Scientist: The target is a DUF1687-domain-containing protein from Sordariomycetes: MFRFHKPMDIITLFHKAASPASMRVAAVLRQASAAASEADSRRPEFKLEVTEEAPTADQFHTILAYAGTAHIPSIIKGATTEKDALKKFQENVGSFERPVVVDWNNGKVHAGDSESEILKMLGALPKEA

The starting minibinder is: SLSLKEHAERFLERHPHLRDLFDEFVRENGLEAELENEGVPDPEGTFREMRSGFMERFVRRPQ

Here is the predicted structure of the unmutated complex.
Amino acid sequence: MFRFHKPMDIITLFHKAASPASMRVAAVLRQASAAASEADSRRPEFKLEVTEEAPTADQFHTILAYAGTAHIPSIIKGATTEKDALKKFQENVGSFERPVVVDWNNGKVHAGDSESEILKMLGALPKEA
Amino acid sequence: SLSLKEHAERFLERHPHLRDLFDEFVRENGLEAELENEGVPDPEGTFREMRSGFMERFVRRPQ
């Protein structure tokens, strides 16, 4: 028998408070998190983590794997392959461009400030029933 | 339908860099026998719970 049943999905915003785009993304996510926590909400709850810390190397690798090759330049400017992105991040953690929204449990990443893409990601969270 | 072990294998095929961490998670939680149990009633749901537990540890690693 597992003791891990029913953990909430975790969504991380890798945030940059100096960035107006990142502030808008944070506002969207905080508002969605608050709405999902209401007693009569039909949206699944999720745990929102907002951090200005860089991802760990393994977290970054996972982010790249989730994003896929086509989206690597949005995460690490100037990199087009996973190998190049990993090397560039190792050499300079600041090359990681924020904001980046990660849904760890469902394998989704959005690098940017698109409210519609973020809401699509949240609408795809597993529902009750 | 896939067994619990097959779900874990597919996850690690997509994320080979997580194999050592996942194997450590399995060992630390005594899950080796469960992964080999072909009689798990809901293998997909059980793996989802196992993966969620792994992700919580992975995302919230202590300093």
């Amino acid at each position: 028998m597992f003791r891990f049943h029913k953990p909430m999905d975790i969504i991380t915003l890798f945030h940059k408070a100096a960035s107006p785009a990142s502030m808008r993304v944070a506002a969207v996510l905080r508002q969605a998190s608050a709405a999902a926590s209401e007693a009569d909400s039909r949206r699944p709850e999720f745990k929102l983590e907002v951090t200005e810390e860089a991802p760990t190397a393994d977290q970054f690798h996972t982010i790249l794997a989730y994003a896929g090759t086509a989206h690597i330049p949005s995460i690490i400017k100037g990199a087009t392959t996973e190998k190049d992105a990993l090397k560039k991040f190792q050499e300079n953690v600041g090359s990681f461009e924020r904001p980046v929204v990660v849904d760890w449990n469902n394998g989704k990443v959005h690098a940017g400030d698109s409210e519609s893409e973020i809401l699509k990601m949240l609408g795809a969270l597993p529902k009750e029933a | 339908s896939l067994s619990l072990k097959e779900h874990a294998e597919r996850f690690l095929e997509r994320h080979p860099h997580l194999r050592d961490l996942f194997d450590e998670f399995v060992r630390e939680n005594g899950l080796e026998a469960e992964l080999e149990n072909e009689g798990v009633p809901d293998p997909e749901g059980t793996f989802r719970e196992m993966r969620s537990g792994f992700m919580e540890r992975f995302v919230r690693r202590p300093q």

All structures and binding effects here are computed predictions, not laboratory measurements.

The first step is S52E. The binder's Ser52 rests on the target's Pro7 and hydrogen-bonds to its Asn105. Does the predicted hold change?

Colleague: Yes, it loses hold badly, and no reliable bound arrangement emerges. Glutamate is probably too long or too charged for this spot. The starting design remains the reference, our best so far.

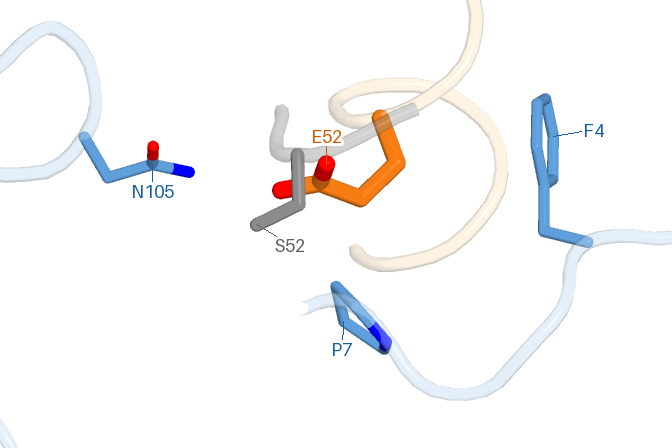
S52E beside target Phe4, Pro7 and Asn105, with the old side chain gray, the new one orange and target residues blue. These views use one predicted model apiece and draw its polar contacts as dashes; some don't hold up in repeat predictions, and the text doesn't count them.

Scientist: Next is R51K. The binder's Arg51 hydrogen-bonds to the backbone of target Asn105. Is predicted binding enhanced?

Colleague: Yes, enhanced, and this becomes the reference. Lysine keeps both the positive charge and that bond, so the contacts don't explain the gain.

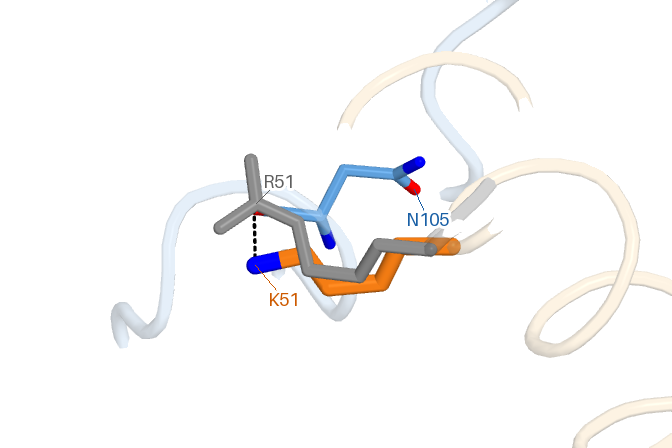
R51K beside target Asn105.

Scientist: Now H15L/F58W/V59L. His15 touches the target's Tyr66, Phe58 its Asp58, Gln59, Thr62 and Trp104, and Val59 its Ile10 and Trp104. Is this a predicted gain-of-binding variant?

Colleague: Yes, a large gain, and all three mutations carry forward. Leu15 adds target Thr62, Leu59 adds packing against Gln59, and Trp58 keeps the same neighbours, although backbone bonds from 58 and 59 to Gln59 disappear. Fuller hydrophobic packing may be responsible, but no single mutation can take the credit.

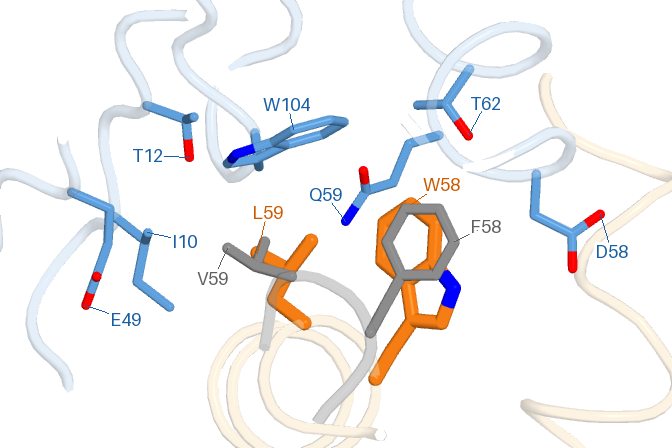
F58W/V59L among target Ile10, Asp58, Gln59, Thr62 and Trp104.

Scientist: In L18D/E49L/M50L, Leu18 starts against the target's Asp58 and Glu49 against its Pro7, while Met50 grazes its Phe2. Would this be a predicted step backward?

Colleague: Yes, binding worsens greatly, so the reference stays. Leu50 settles on Phe2, but the binder shifts and its His17 loses backbone bonds to the target. Asp18 sits near target Asp58, and their like charges plausibly repel.

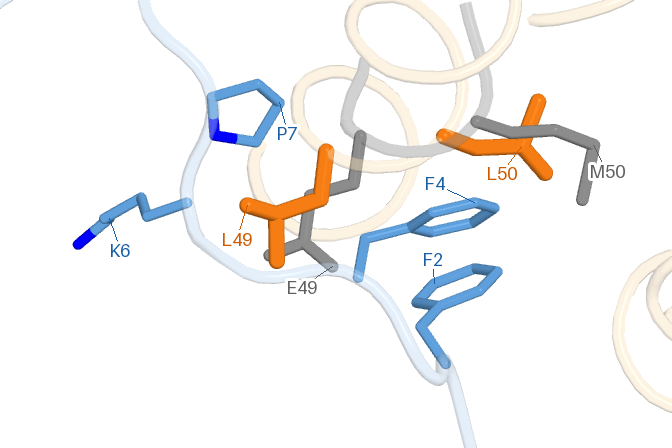
E49L/M50L near target Phe2, Phe4 and Pro7.

Scientist: Take H17N/E34Q/K51A. His17 lies against target Asp58, His61 and Thr62, hydrogen-bonding to Asp58 and Thr62. Glu34 brushes the target's Phe2, and Lys51 bonds to its Asn105. Stronger or weaker in the predictions?

Colleague: Much weaker, it seems, and it is dropped. Asn17 keeps only part of histidine's network, while Gln34 and Ala51 make no lasting contact. Alanine's side chain cannot hydrogen-bond, so two polar anchors probably suffer together.

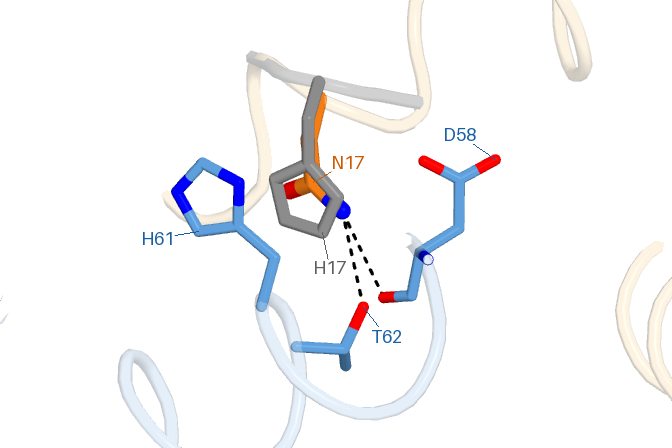
H17N beside target Asp58, His61 and Thr62.

Scientist: L15Y/H17R/K51P changes those two positions again, plus Leu15, which lies on target Thr62 and Tyr66. Does it retain less predicted affinity than the reference?

Colleague: Yes, far less, with no trustworthy placement on the target, so it is discarded. Proline may disrupt the binder's fourth helix, and arginine may not fit where histidine did.

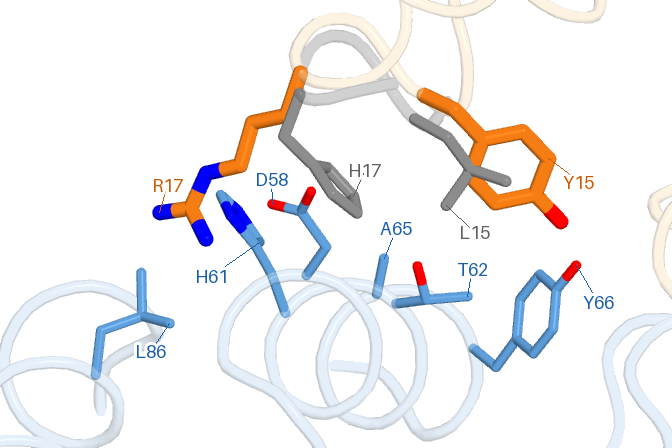
L15Y/H17R laid onto the reference's pose, near target His61, Thr62 and Tyr66.

Scientist: L15W/H17Y/L18R replaces the three residues covering the target helix from Asp58 to Tyr66. Does the modelled binder hold on any differently?

Colleague: Yes, it holds far less well, and the reference stands. Tyr17 keeps the hydrogen bonds, but Trp15 leaves target Tyr66, and Arg18 hardly reaches Asp58 despite their opposite charges. These larger side chains probably fit the helix less closely.

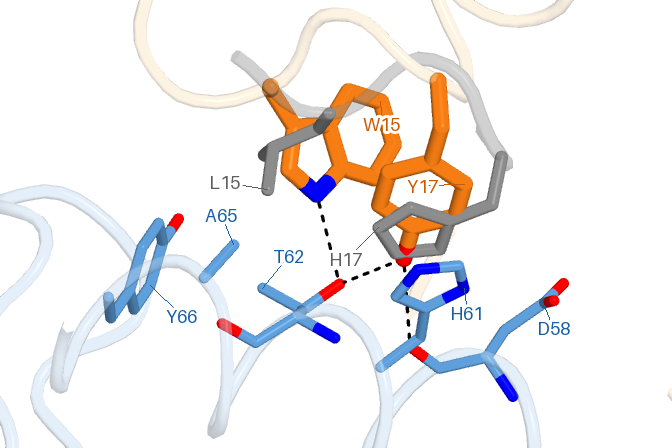
L15W/H17Y near target Asp58, His61, Thr62 and Tyr66.

Scientist: Then L15Y/N29W/W58Y. Leu15 covers the target's Thr62 and Tyr66, Asn29 has no regular partner, and Trp58 touches its Asp58, Gln59, Thr62 and Trp104. Is predicted binding enhanced?

Colleague: No, sharply diminished, so nothing is kept. The binder moves, Tyr15 lies on target Ala65 and Tyr66, and Tyr58 loses steady contact. Its hydroxyl may be unwelcome in a site that accepts less polar rings.

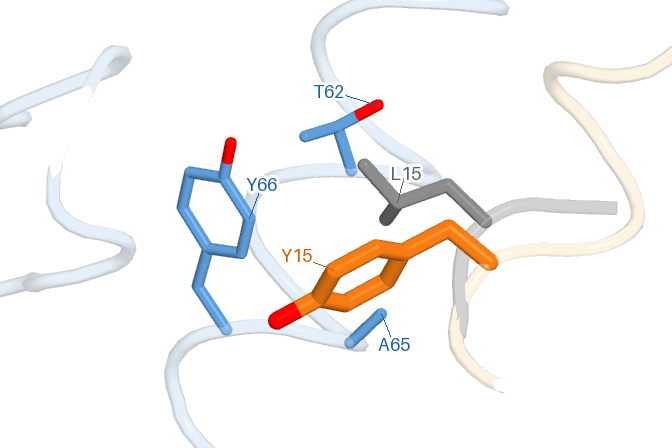
L15Y beside target Thr62, Ala65 and Tyr66.

Scientist: L15E/E49D/E56N again alters Leu15, along with Glu49, on target Pro7, and Glu56, which skims target Ile10. Should we expect a gain of binding?

Colleague: No, it is predicted to lose binding and is set aside. Asn56 gains hydrogen bonds to target Met8 and Asn105, and Glu15 to Thr62. However, binder residues 14 and 15 both leave Tyr66, and the new bonds may not repay that lost packing.

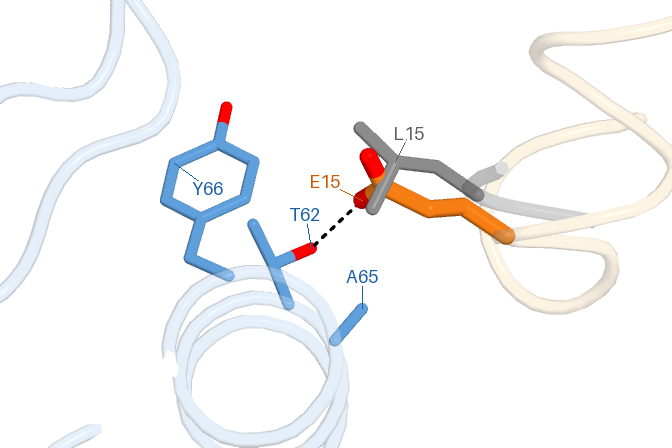
L15E beside target Thr62, Ala65 and Tyr66.

Scientist: For F25I/L31V/K51D, Phe25 meets the target's Phe4, Leu31 its Phe2, and Lys51 its Asn105 backbone. A step backward in the predictions?

Colleague: Yes, binding worsens severely, leaving the reference unchanged. Asp51 still bonds to Asn105, though no longer to its backbone. Ile25 and Val31 both lose their partners, perhaps being too short to reach the phenylalanines.

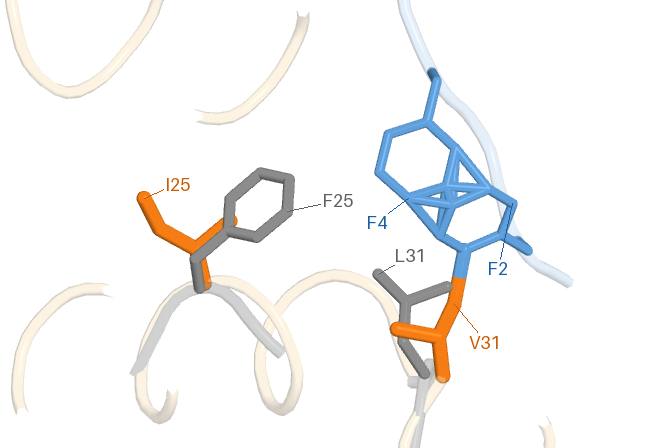
F25I/L31V near target Phe2 and Phe4.

Scientist: Consider E49M/M55I/W58F. Glu49 rests on target Pro7, Met55 on Trp104, and Trp58 spans Asp58, Gln59, Thr62 and Trp104. Is the predicted binding stronger or weaker?

Colleague: Stronger, it seems, making this the reference. Ile55 touches both Trp104 and Asn105, the restored Phe58 gives up only Thr62, and Met49 just brushes target Phe4. The binder's Arg61 also forms a salt bridge with target Glu53. That bridge or isoleucine's wider contact could help, but neither is isolated.

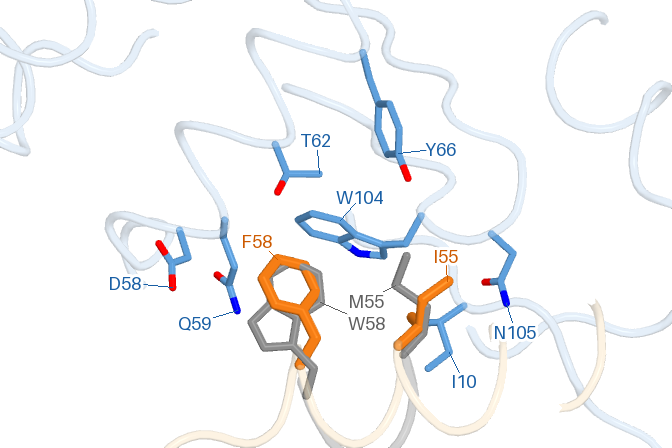
M55I/W58F near target Asp58, Gln59, Trp104 and Asn105.

Scientist: What about R14K/M49A/F58D? Arg14 lies on the target's Tyr66 and bonds to its Gly107 backbone, while Met49 and Phe58 sit as you describe. Does less predicted affinity remain?

Colleague: Yes, less, so it goes no further. Lys14 keeps only Tyr66, the binder repositions and the Glu53 bridge breaks. The binder's new Asp58 scarcely meets Gln59, and a small acid likely cannot replace a ring against Trp104.

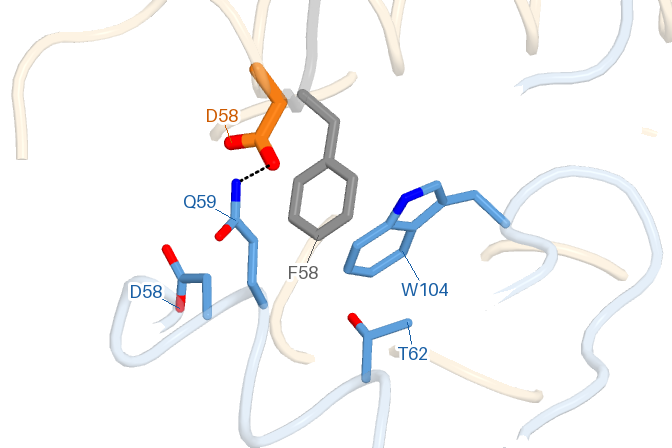
F58D among target Asp58, Gln59, Thr62 and Trp104.

Scientist: With L15I/L31N/K51R, the residues replaced contact target Thr62 and Tyr66, Phe2, and Asn105, respectively. Does the predicted hold differ?

Colleague: Not really; it is about the same, and the reference stays. Ile15 keeps Tyr66, Asn31 leaves Phe2, and Arg51 keeps its bond while adding packing on Asn105. The Glu53 bridge disappears too, so either it and the Phe2 contact are dispensable or the changes offset each other.

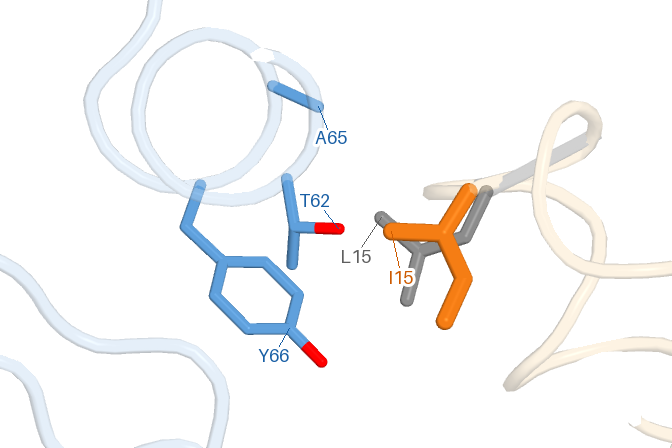
L15I beside target Thr62, Ala65 and Tyr66.

Scientist: Next, R19E/E56R/L59V. Arg19 has no stable contact, Glu56 grazes the target's Ile10, and Leu59 nestles against its Ile10, Gln59 and Trp104. Is computed binding enhanced?

Colleague: No, greatly diminished, with no dependable complex, so it is rejected. Valine at 59 allowed a complex in the starting design, which makes the charge reversals suspects, though that is only an inference.

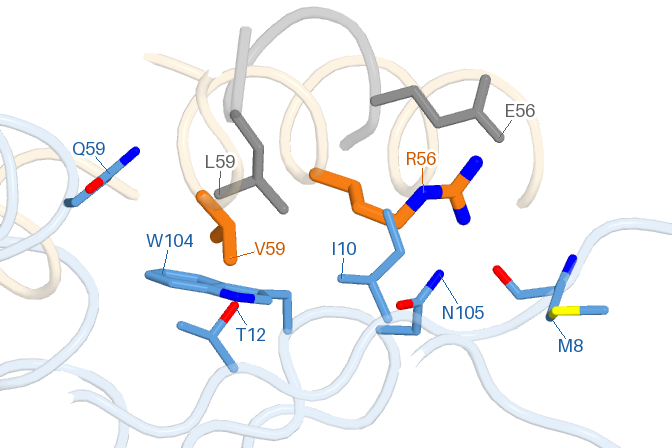
E56R/L59V laid onto the reference's pose, near target Ile10, Gln59 and Trp104.

Scientist: In L18D/N29E/R61V, Leu18 begins on target Asp58, Asn29 skims Phe2, and Arg61 pairs with Glu53. Is this a predicted gain?

Colleague: No, it loses binding and is not kept. Asp18 bonds to target Thr62 and Glu29 reaches Phe4, but Val61 finds no partner. Binder residues 14, 15 and 17 each lose a contact, suggesting that aspartate at 18 again unsettles this patch.

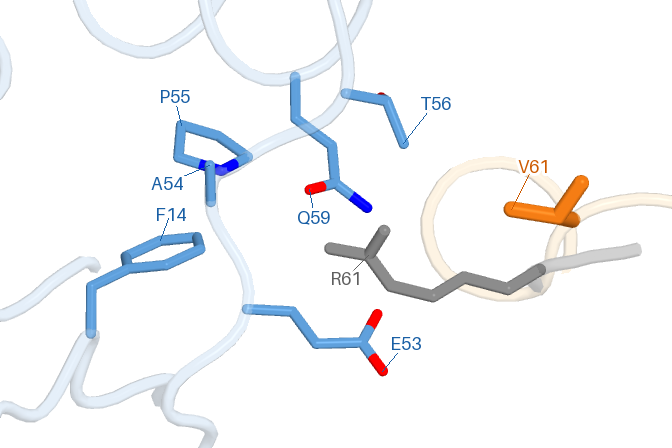
R61V near target Glu53, Thr56 and Gln59.

Scientist: Now H17Y/R48F/R61I. His17 grips the target's Asp58, His61 and Thr62, Arg48 has no fixed partner, and Arg61 bridges to its Glu53. Would the predictions call this a step backward?

Colleague: Yes, binding worsens markedly, and the reference holds. Phe48 gains target Pro7 and Asn105, but Ile61 cannot form the bridge, and Tyr17 loses Asp58 while still bonding to Thr62. Tyrosine may be too bulky there.

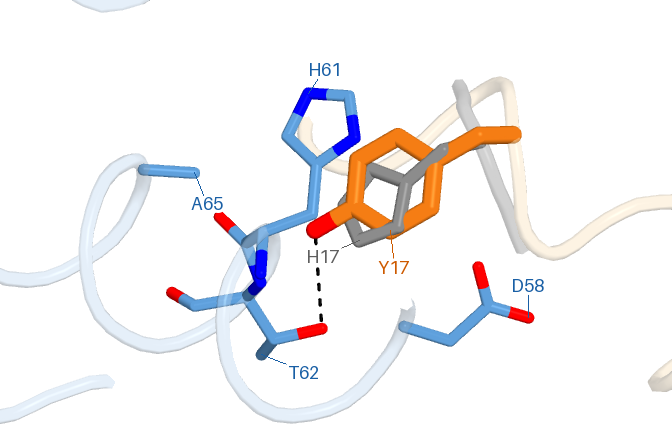
H17Y beside target Asp58, His61, Thr62 and Ala65.

Scientist: And L15Y/M49G/R61E? Leu15 covers target Thr62 and Tyr66, Met49 brushes Phe4, and Arg61 pairs with Glu53. Stronger or weaker, as modelled?

Colleague: Weaker, it seems, so it is dropped. The binder shifts, Tyr15 trades Thr62 for Ala65, and Glu61 cannot pair with another acid. Glycine may also loosen the fourth helix.

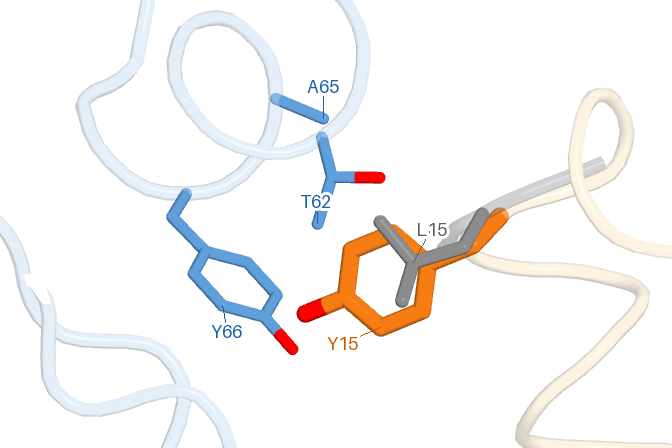
L15Y near target Thr62, Ala65 and Tyr66.

Scientist: Which design is best overall, and what does this target want?

Colleague: The best carries H15L/E49M/R51K/M55I/V59L and is predicted to bind far better than the start, with a confidently modelled interface: SLSLKEHAERFLERLPHLRDLFDEFVRENGLEAELENEGVPDPEGTFRMMKSGFIERFLRRPQ

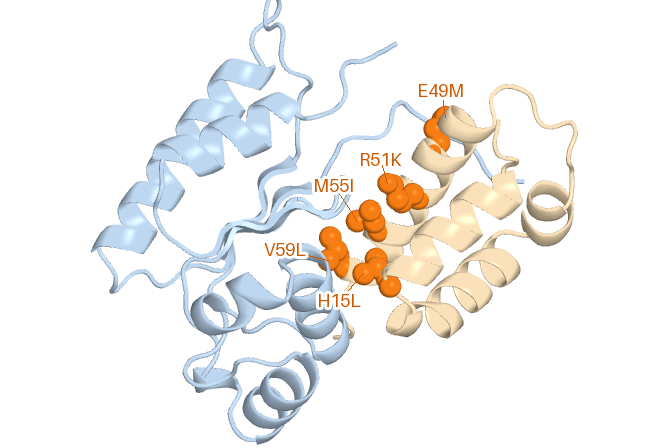
The final complex, with the target pale blue, the binder pale orange and side chains that differ from the start as orange spheres.

Colleague: The predictions favor hydrophobic packing around the target's Trp104 and Ile10, using isoleucine at binder position 55, phenylalanine or tryptophan at 58, and leucine at 59. Along the target helix from Asp58 to Tyr66, they favor Arg14, leucine or perhaps isoleucine at 15, a hydrogen-bonding His17, and Leu18. Near target Asn105 and Pro7, they favor Lys51 and a small Ser52. Leu31 on target Phe2 and Arg61 opposite Glu53 contribute contacts but may be less essential.

They disfavor glutamate at 52, aspartate at 18 or 58, large aromatics at 15, and replacing His17. Only S52E and R51K appear alone, so the other preferences are inferred from combinations.